# Reading a minibinder's interface with a NifU domain protein

The target is a NifU N-terminal domain-containing protein, from a family involved in assembling iron-sulfur clusters. The site is a mostly helical surface, bordered by loops and strands, that mixes hydrophobic side chains with charged and polar groups.

Target sequence: MIDDIYNRRILELAADIPRLGRLATPDASATAHSKLCGSTVTVDLSLDADGVTVADFAHDVKACALGQASSSLMARHVVGATAEELRAVRARMRAMLKENGPAPEGEWADLAVLEPVRDFRARHASTLLTFDAVVDALDQIAARKDSGKGAGSPEAA

The starting design, a helical minibinder of 64 residues: NKKEEEEALLMLLMKLLDVAAIEDKKTLEKILRYLKKALENGDSEVADFVVKTVEKWIKKRFKQ

A model of the two together, with the target as the first chain:
């Protein structure tokens, strides 16, 4: 029986990534990089007028198949999500992979397809890149709201 | 056996997608032609899936 990471759904997701490209005037952009495989994910995001809900998203994904699948799942749910929700999803994904925690639920339940990656430690970083980049971008925006400088913290999750 | 061959095709597809993001369109279209030729005599639902997945990947990445 093959490992669950060589399954069709992961491969379908990797081949059909929504929102590829860049935003012309994003509120923030961030890049996450994996030294292990050389994967890079750059995200652009804009918040709506409430300052907490994602209104628009684009990304440039140069990642292994698992990072591509993970980015595909991010792009399918991120618009309409709040900053708090995205920080919670990143923390849940990290716990699922690194601490044998439960898969995300609700709107993000389809991330459970990535649960088998927990057994492949070398793939954890690539799988998490999109979440790291999104939280980094949210941290940049939060830092500007507090003082325009030095107020933000990258320690979400 | 048949199950092992299908698993190998899915592993091949994943390895292809692992490197595809750094390849140009012409190289990927050439790989797709070779995949189609290599798999043309198989009556395998997994082989069809592999070909269609690569086709979709190229279309999405090179936007047309």

The binder's first helix runs from target Ile2, Tyr6 and Leu11 toward target Lys62, Ala65 and Arg123. Its third helix lies along target Arg8, Ala15 and Asp16, and both helices reach target Gln68.

All structures and outcomes here come from computed predictions, and no affinity has been measured. Each candidate is built on and compared with the baseline, the best design so far. Substitutions are always in the binder, and they carry forward only when a candidate becomes the new baseline.

## 1. Methionine in place of Gly42

Gly42 sits in a binder loop and has no steady contact with the target. With methionine here, predicted binding is stronger, and this candidate becomes the baseline. Met42 makes no lasting contact either, so the interface does not explain the gain. An effect on the loop's shape is possible, since methionine allows less backbone freedom than glycine.

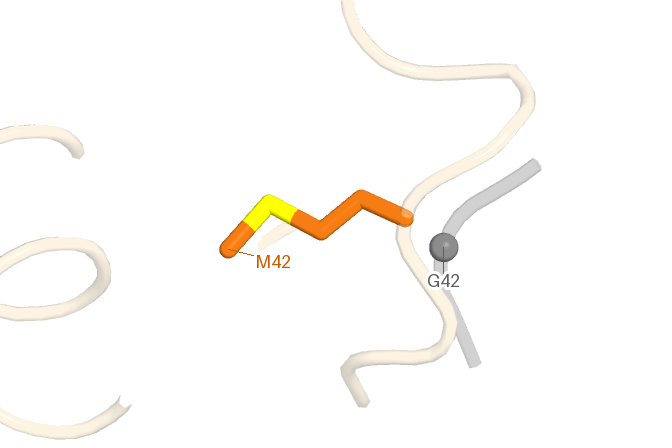
Methionine (orange) in place of Gly42 (gray), with no target residue, blue in these close-ups, near enough to draw. Dashes in these pictures mark polar contacts in a single prediction; the text goes by what most predictions agree on, which may be fewer bonds.

## 2. Lysine in place of Arg33

This substitution trades one positive side chain for another on the second helix, where Arg33 does not engage the target. Predicted binding is about the same, so the baseline stays. Lys33 is also out of contact, and keeping the charge probably leaves little for the target to sense.

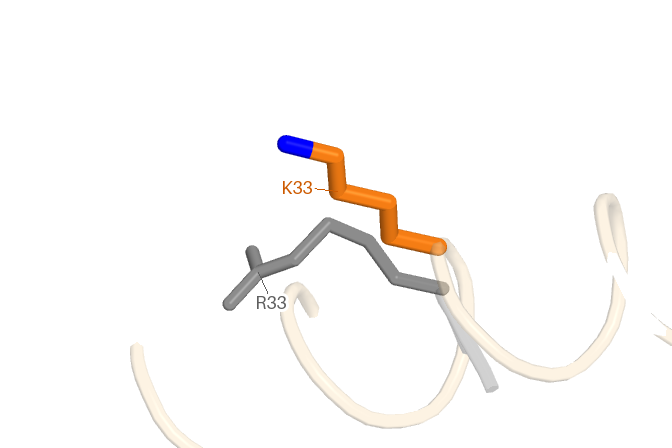
Lysine in place of Arg33, with no target residue close enough to show.

## 3. Lysine in place of Arg61

Near the end of the third helix, Arg61 hydrogen-bonds to target Gln68 and the backbone of target Val61. Lysine makes predicted binding much weaker, and arginine stays.

Lys61 finds no steady partner. Binder Ala21 also loses target Lys62, although binder Lys60 gains a hydrogen bond to the backbone of target Ile17. Arginine's broad guanidinium group can donate hydrogen bonds in several directions, and lysine's single amine probably cannot span the same partners.

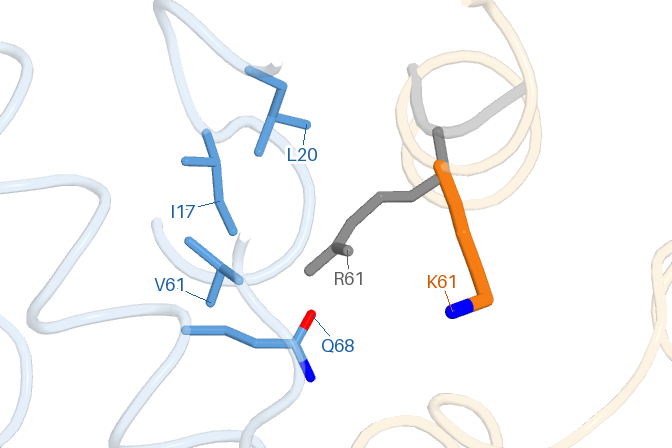
Lysine in place of Arg61, beside target Ile17, Leu20, Val61 and Gln68.

## 4. Isoleucine in place of Lys56

Lys56, on the third helix, lies against target Asp16 and forms a salt bridge with it. The substitution leaves predicted binding essentially unchanged and is not kept. Ile56 touches target Ala15 and Asp16, so added nonpolar contact may offset the lost charge pair.

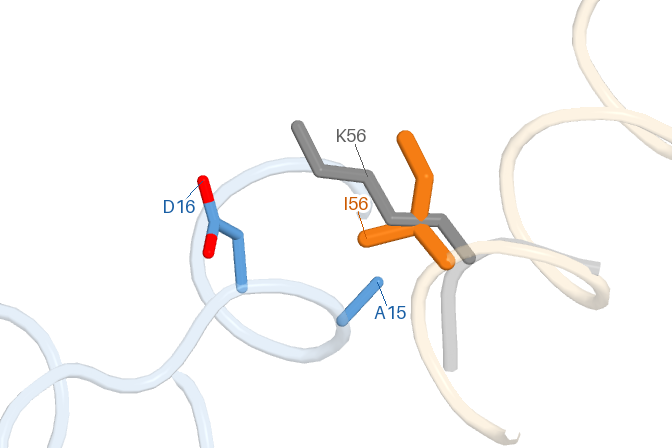
Isoleucine in place of Lys56, with target Ala15 and Asp16.

## 5. Threonine in place of Leu17, phenylalanine in place of Trp57

Leu17, on the first helix, hydrogen-bonds through its backbone to target Gln68. Trp57, on the third, bonds to the same glutamine and rests on target Ala15. Together the substitutions give weaker predicted binding, and both are dropped.

Thr17 keeps the backbone bond and touches target Ala65. Phe57 still meets the alanine but lacks the ring NH needed to bond to the glutamine. The first helix also loses contacts with target Ile2, Tyr6 and Leu11. Either substitution could be responsible.

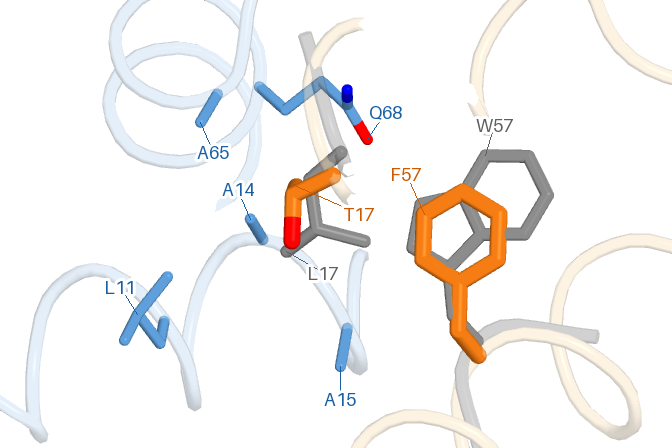
Threonine in place of Leu17 and phenylalanine in place of Trp57, near target Ala15, Ala65 and Gln68.

## 6. Methionine in place of Asp18

From the first helix, Asp18 touches target Cys64, hydrogen-bonds to the backbone of target Ala65 and forms a salt bridge with target Arg123. Predicted binding is far weaker with methionine, so the baseline holds.

The binder can no longer be placed on the target with confidence, leaving its new contacts unknown. The likely cause is loss of the carboxylate, which suits both a backbone NH and a positive arginine.

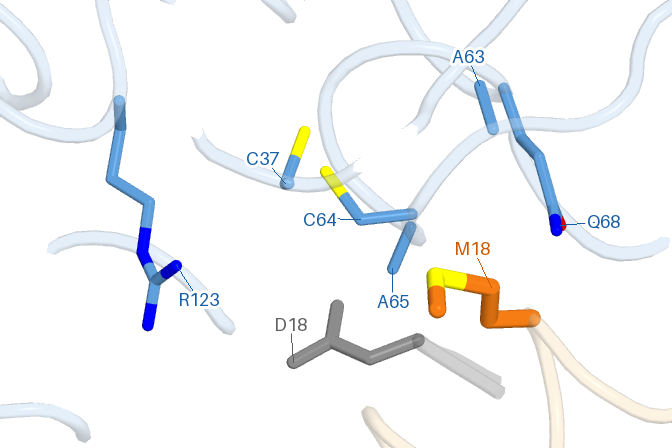
Methionine in place of Asp18, with target Cys64, Ala65 and Arg123 among its neighbors.

## 7. Proline in place of Ala21

Ala21 sits near the end of the first helix, against target Lys62. Proline strengthens predicted binding and joins the baseline. Pro21 touches the same lysine, so the contacts offer no clear explanation. Proline often disrupts helices, but it may be easier to accommodate this close to a helix end.

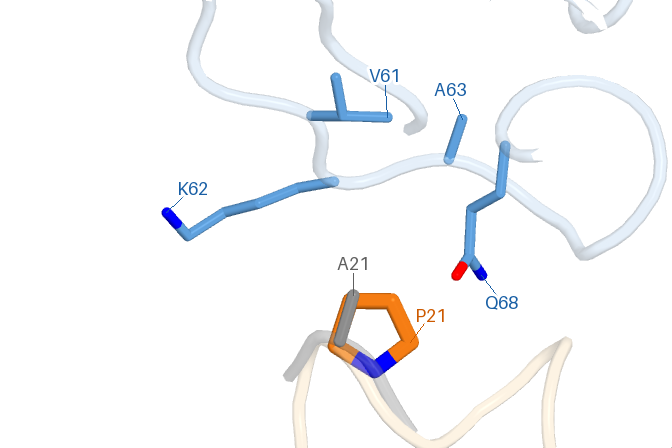
Proline in place of Ala21, near target Val61, Lys62, Ala63 and Gln68.

## 8. Phenylalanine in place of Met14, serine in place of Trp57

Met14, on the first helix, nestles among target Ile5, Tyr6 and Leu11, while Trp57 meets target Ala15 and Gln68. This candidate has weaker predicted binding and is set aside.

Phe14 keeps methionine's partners and adds target Ala65, Leu66 and Arg123, and binder Leu17 and Pro21 gain contacts too. Ser57 retains the alanine contact but loses the hydrogen bond to the glutamine. That loss may outweigh the extra packing, though neither substitution is tested alone.

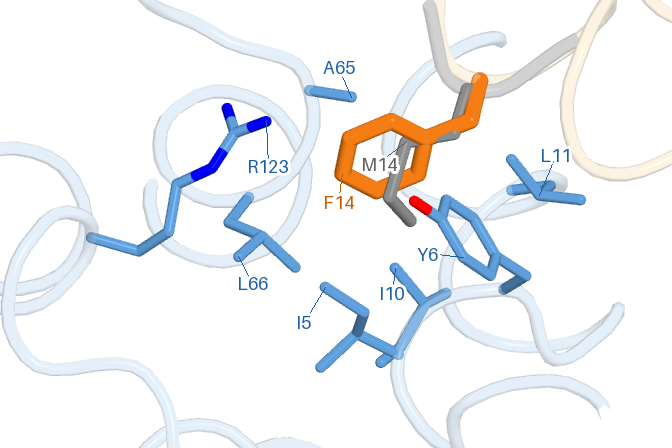
Phenylalanine in place of Met14, amid target Ile5, Tyr6, Leu11, Ala65, Leu66 and Arg123.

## 9. Isoleucine in place of Leu13

Leu13, on the first helix, leans against target Leu11. Swapping it for its isomer makes predicted binding much weaker, and leucine is retained.

Ile13 still touches target Leu11, as binder Thr53 now does. However, binder Leu10 loses that leucine, and binder Met14 loses target Ile5. Isoleucine branches closer to the backbone, which may nudge neighboring side chains out of position.

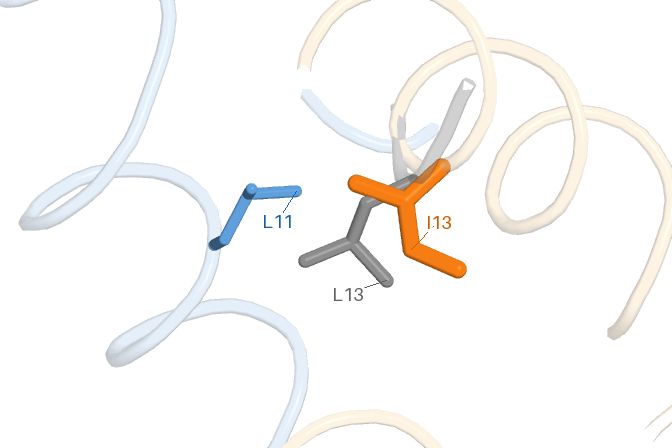
Isoleucine in place of Leu13, next to target Leu11.

## 10. Lysine in place of Arg33, with Pro21 present

The second-helix substitution returns on the current baseline, where Arg33 still has no steady target partner. Again predicted binding hardly moves, and the baseline is unchanged. Lys33 stays clear of the target. Binder Lys60 stops packing against target Asp16, apparently at little cost.

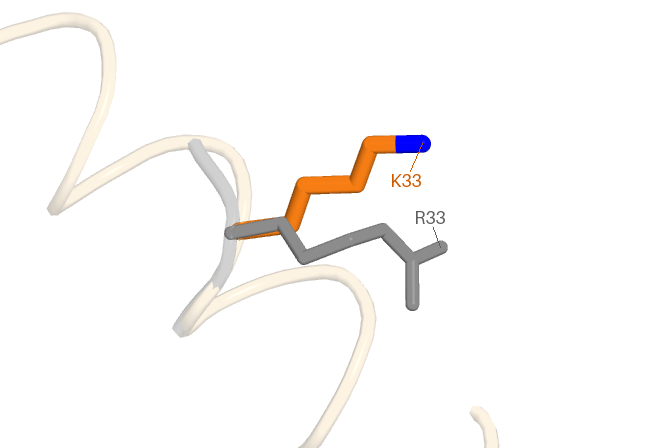
Lysine in place of Arg33, too far from the target for any of its residues to appear.

## 11. Lysine in place of Arg61, with Pro21 present

In this baseline, Arg61 still bonds to target Gln68 and the backbone of target Val61. Predicted binding comes out weaker with lysine, which is not adopted. Lys61 again forms no stable contact. The penalty is smaller than in candidate 3, but both results suggest that positive charge alone is not enough here.

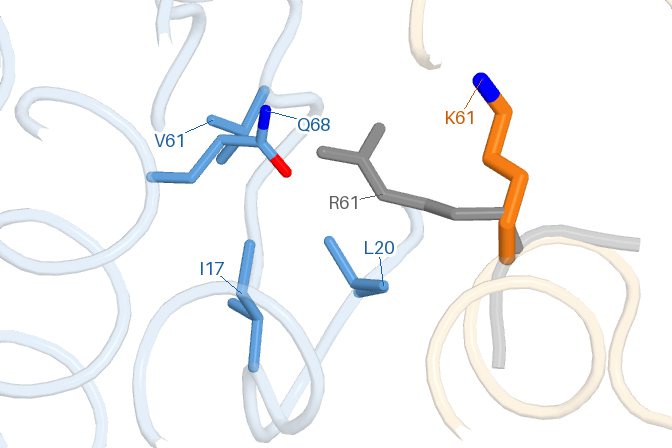
Lysine in place of Arg61, shown with target Ile17, Leu20, Val61 and Gln68.

## 12. Isoleucine in place of Glu7, histidine in place of Pro21

Toward opposite ends of the first helix, Glu7 touches target Ile2 and Pro21 touches target Lys62. The pair leaves predicted binding about level, so neither carries forward.

Ile7 shifts to target Asp3, and binder Leu10 picks up target Tyr6. His21 keeps the lysine contact, touches target Ala63 and hydrogen-bonds to its backbone. The substitutions may each be neutral, or their effects may cancel.

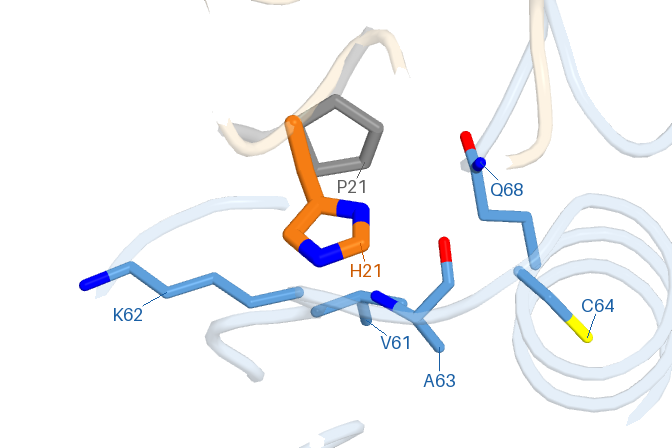
Histidine in place of Pro21, near target Lys62, Ala63 and Gln68.

## 13. Phenylalanine in place of Leu17, serine in place of Arg61

Both original residues bond to target Gln68, Leu17 through its backbone, and Arg61 also holds the backbone of target Val61. The result is much weaker predicted binding, and the baseline stands.

Phe17 keeps its backbone bond and spreads over target Leu11, Ala14, Ala15 and Ala65, but Ser61 only grazes target Leu20. Binder Glu45 loses its salt bridge to target Arg8, and binder Glu7 approaches the similarly charged target Asp3. Losing arginine plausibly contributes, given the lysine results, although the bulky ring may too.

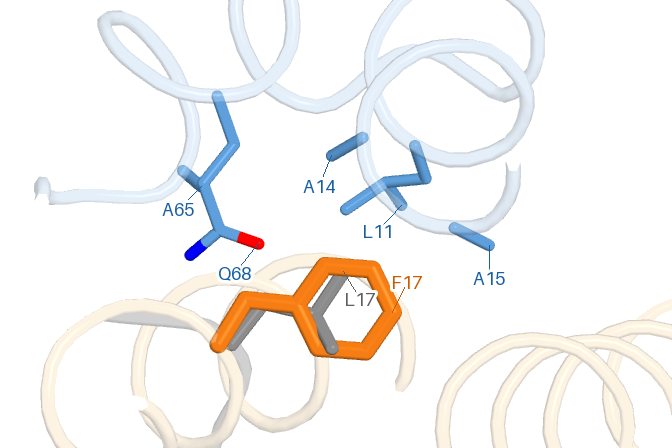
Phenylalanine in place of Leu17, among target Leu11, Ala14, Ala15, Ala65 and Gln68.

## 14. Glutamine in place of Met11, leucine in place of Val46

Met11, on the first helix, lies against target Tyr6, and Val46, on the third, just brushes target Arg8. With both replaced, predicted binding is far weaker, and the pair is discarded.

Gln11 still meets the tyrosine, Leu46 has no steady target contact, and binder Met14 loses target Ile5. A polar amide may suit this hydrophobic patch poorly, or the larger leucine may disturb the binder's own packing. This candidate cannot separate the two.

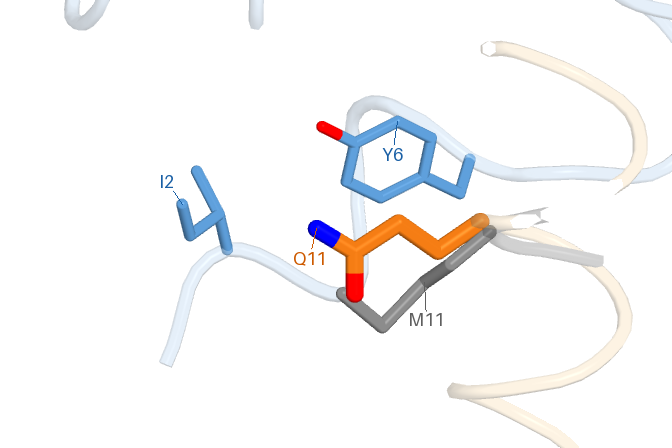
Glutamine in place of Met11, beside target Ile2 and Tyr6.

## 15. Phenylalanine in place of Ile22, threonine in place of Lys60

Ile22 ends the first helix with no lasting target contact. Lys60, on the third, touches target Asp16 and forms a salt bridge with it. Predicted binding is stronger for this pair, and both enter the baseline.

Phe22 settles against target Lys62, Thr60 hydrogen-bonds to the backbone of target Ala15, and binder Pro21 gains contact with target Gln68. A ring can lie along lysine's nonpolar stem, and a hydroxyl suits a backbone carbonyl, so either or both may help.

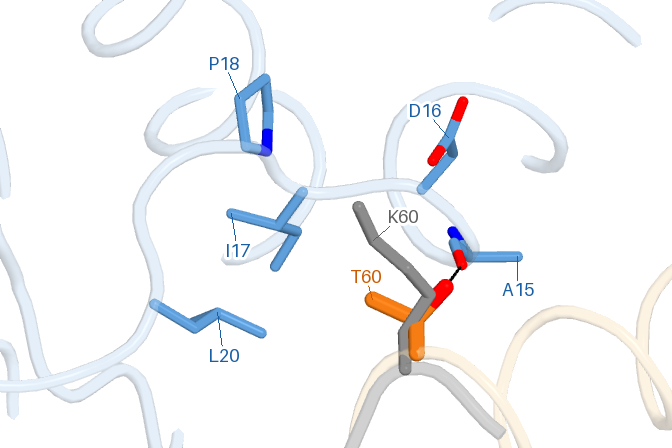
Threonine in place of Lys60, near target Ala15, Asp16 and Ile17.

## 16. Alanine in place of Val46

Val46 makes only glancing contact with target Arg8. Trimming it to alanine has no clear effect on predicted binding, so valine stays. Ala46 skims the same arginine, which gains a salt bridge with binder Glu6. Valine's extra bulk seems to add little to the interface.

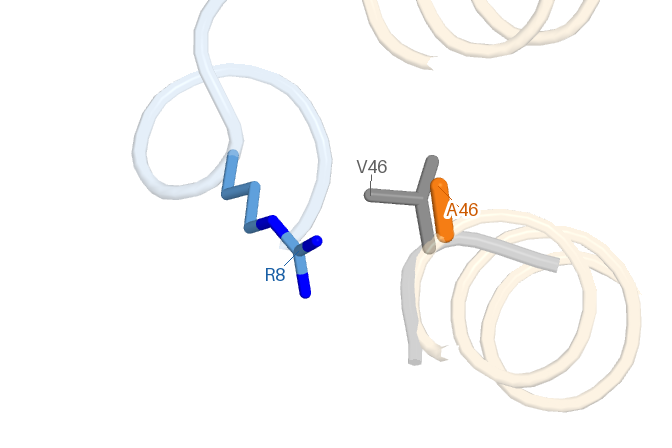
Alanine in place of Val46, with target Arg8.

## 17. Methionine in place of Glu23

Glu23 lies in the loop after the first helix, without a steady target partner. Predicted binding is much as before, and the substitution is not kept. Met23 also stays off the target, which probably explains why removing the charge matters so little.

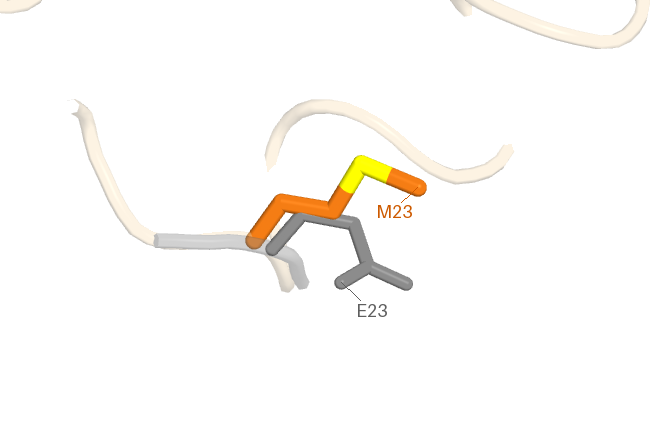
Methionine in place of Glu23, with no target residue within drawing range.

## 18. Tyrosine in place of Phe22

This substitution adds a hydroxyl to the ring that rests on target Lys62. Predicted binding holds steady, and the baseline keeps phenylalanine. Tyr22 preserves the packing and hydrogen-bonds to the lysine's backbone, while binder Asp18 gains contact with target Cys64. The new bond may only repay the cost of taking the hydroxyl away from water.

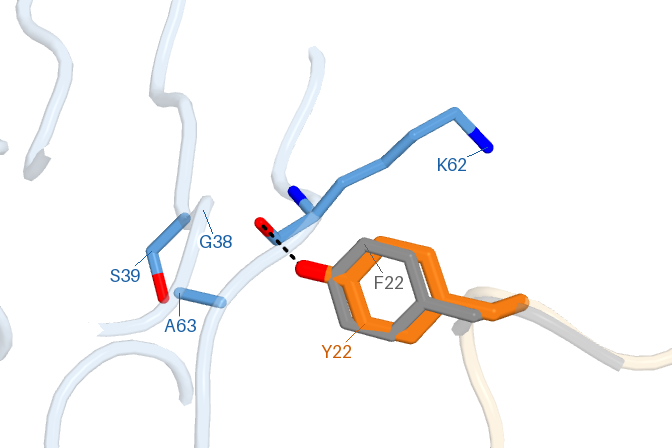
Tyrosine in place of Phe22, near target Gly38, Ser39, Lys62 and Ala63.

## 19. Histidine in place of Leu17

Leu17's steady link to the target is its backbone hydrogen bond with target Gln68. Histidine gives much weaker predicted binding, so leucine remains.

His17 keeps that bond, touches target Leu11, Ala14 and Ala65, and bonds to the backbone of target Leu11. Binder Asp18, Thr60 and Arg61 gain contacts, while binder Pro21 loses the glutamine. The added contacts do not explain the decline. One possibility is that this largely nonpolar space suits leucine's shape and chemistry better than a polar ring.

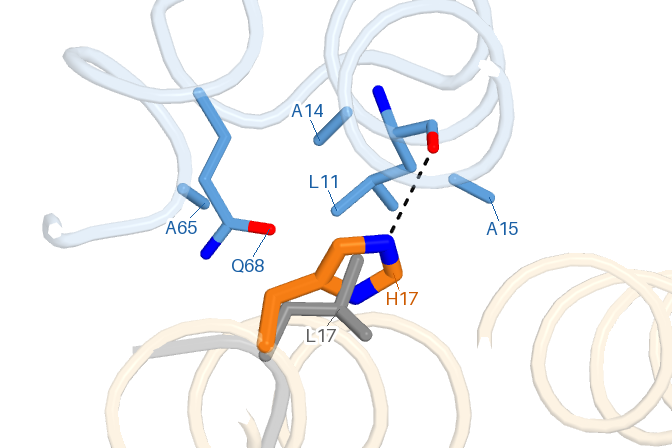
Histidine in place of Leu17, surrounded by target Leu11, Ala14, Ala15, Ala65 and Gln68.

## What this target wants from a binder

The best design is candidate 15, which carries Pro21, Phe22, Met42 and Thr60. Its predicted binding is much stronger than the starting design's, and its interface is modelled with confidence.

Final sequence: NKKEEEEALLMLLMKLLDVAPFEDKKTLEKILRYLKKALENMDSEVADFVVKTVEKWIKTRFKQ

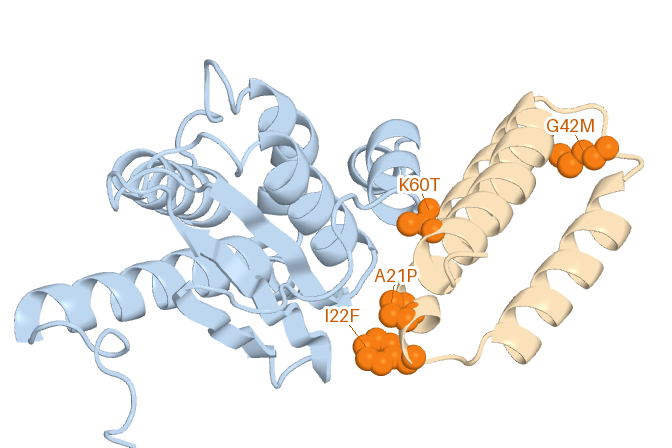
The final complex, with the target in pale blue, the binder in pale orange and side chains that differ from the start as orange spheres.

The predictions favor a closely fitted hydrophobic face, with binder Leu10, Met11, Leu13 and Met14 covering target Ile5, Tyr6 and Leu11. Alongside, binder Phe49 lies over target Arg8, Leu11 and Glu12, and binder Glu45 pairs with that arginine.

They also favor specific polar groups: a carboxylate at binder position 18 for target Arg123 and the Ala65 backbone, and arginine at binder position 61 for target Gln68 and the Val61 backbone. Binder Trp57 and the backbone of binder Leu17 bond to the same glutamine, though the case for tryptophan rests on paired substitutions.

At the edges, the predictions prefer binder Pro21, and an aromatic ring at position 22 together with Thr60. Binder Met42 helps for reasons the contacts do not reveal, while binder positions 23, 33 and 56 tolerate the substitutions tried.

The binder changes to avoid, on these predictions, are isoleucine at 13, histidine at 17, methionine at 18 and lysine at 61, as well as glutamine at 11 combined with leucine at 46. Preserving the hydrophobic fit and the polar anchors appears to matter more than adding contacts.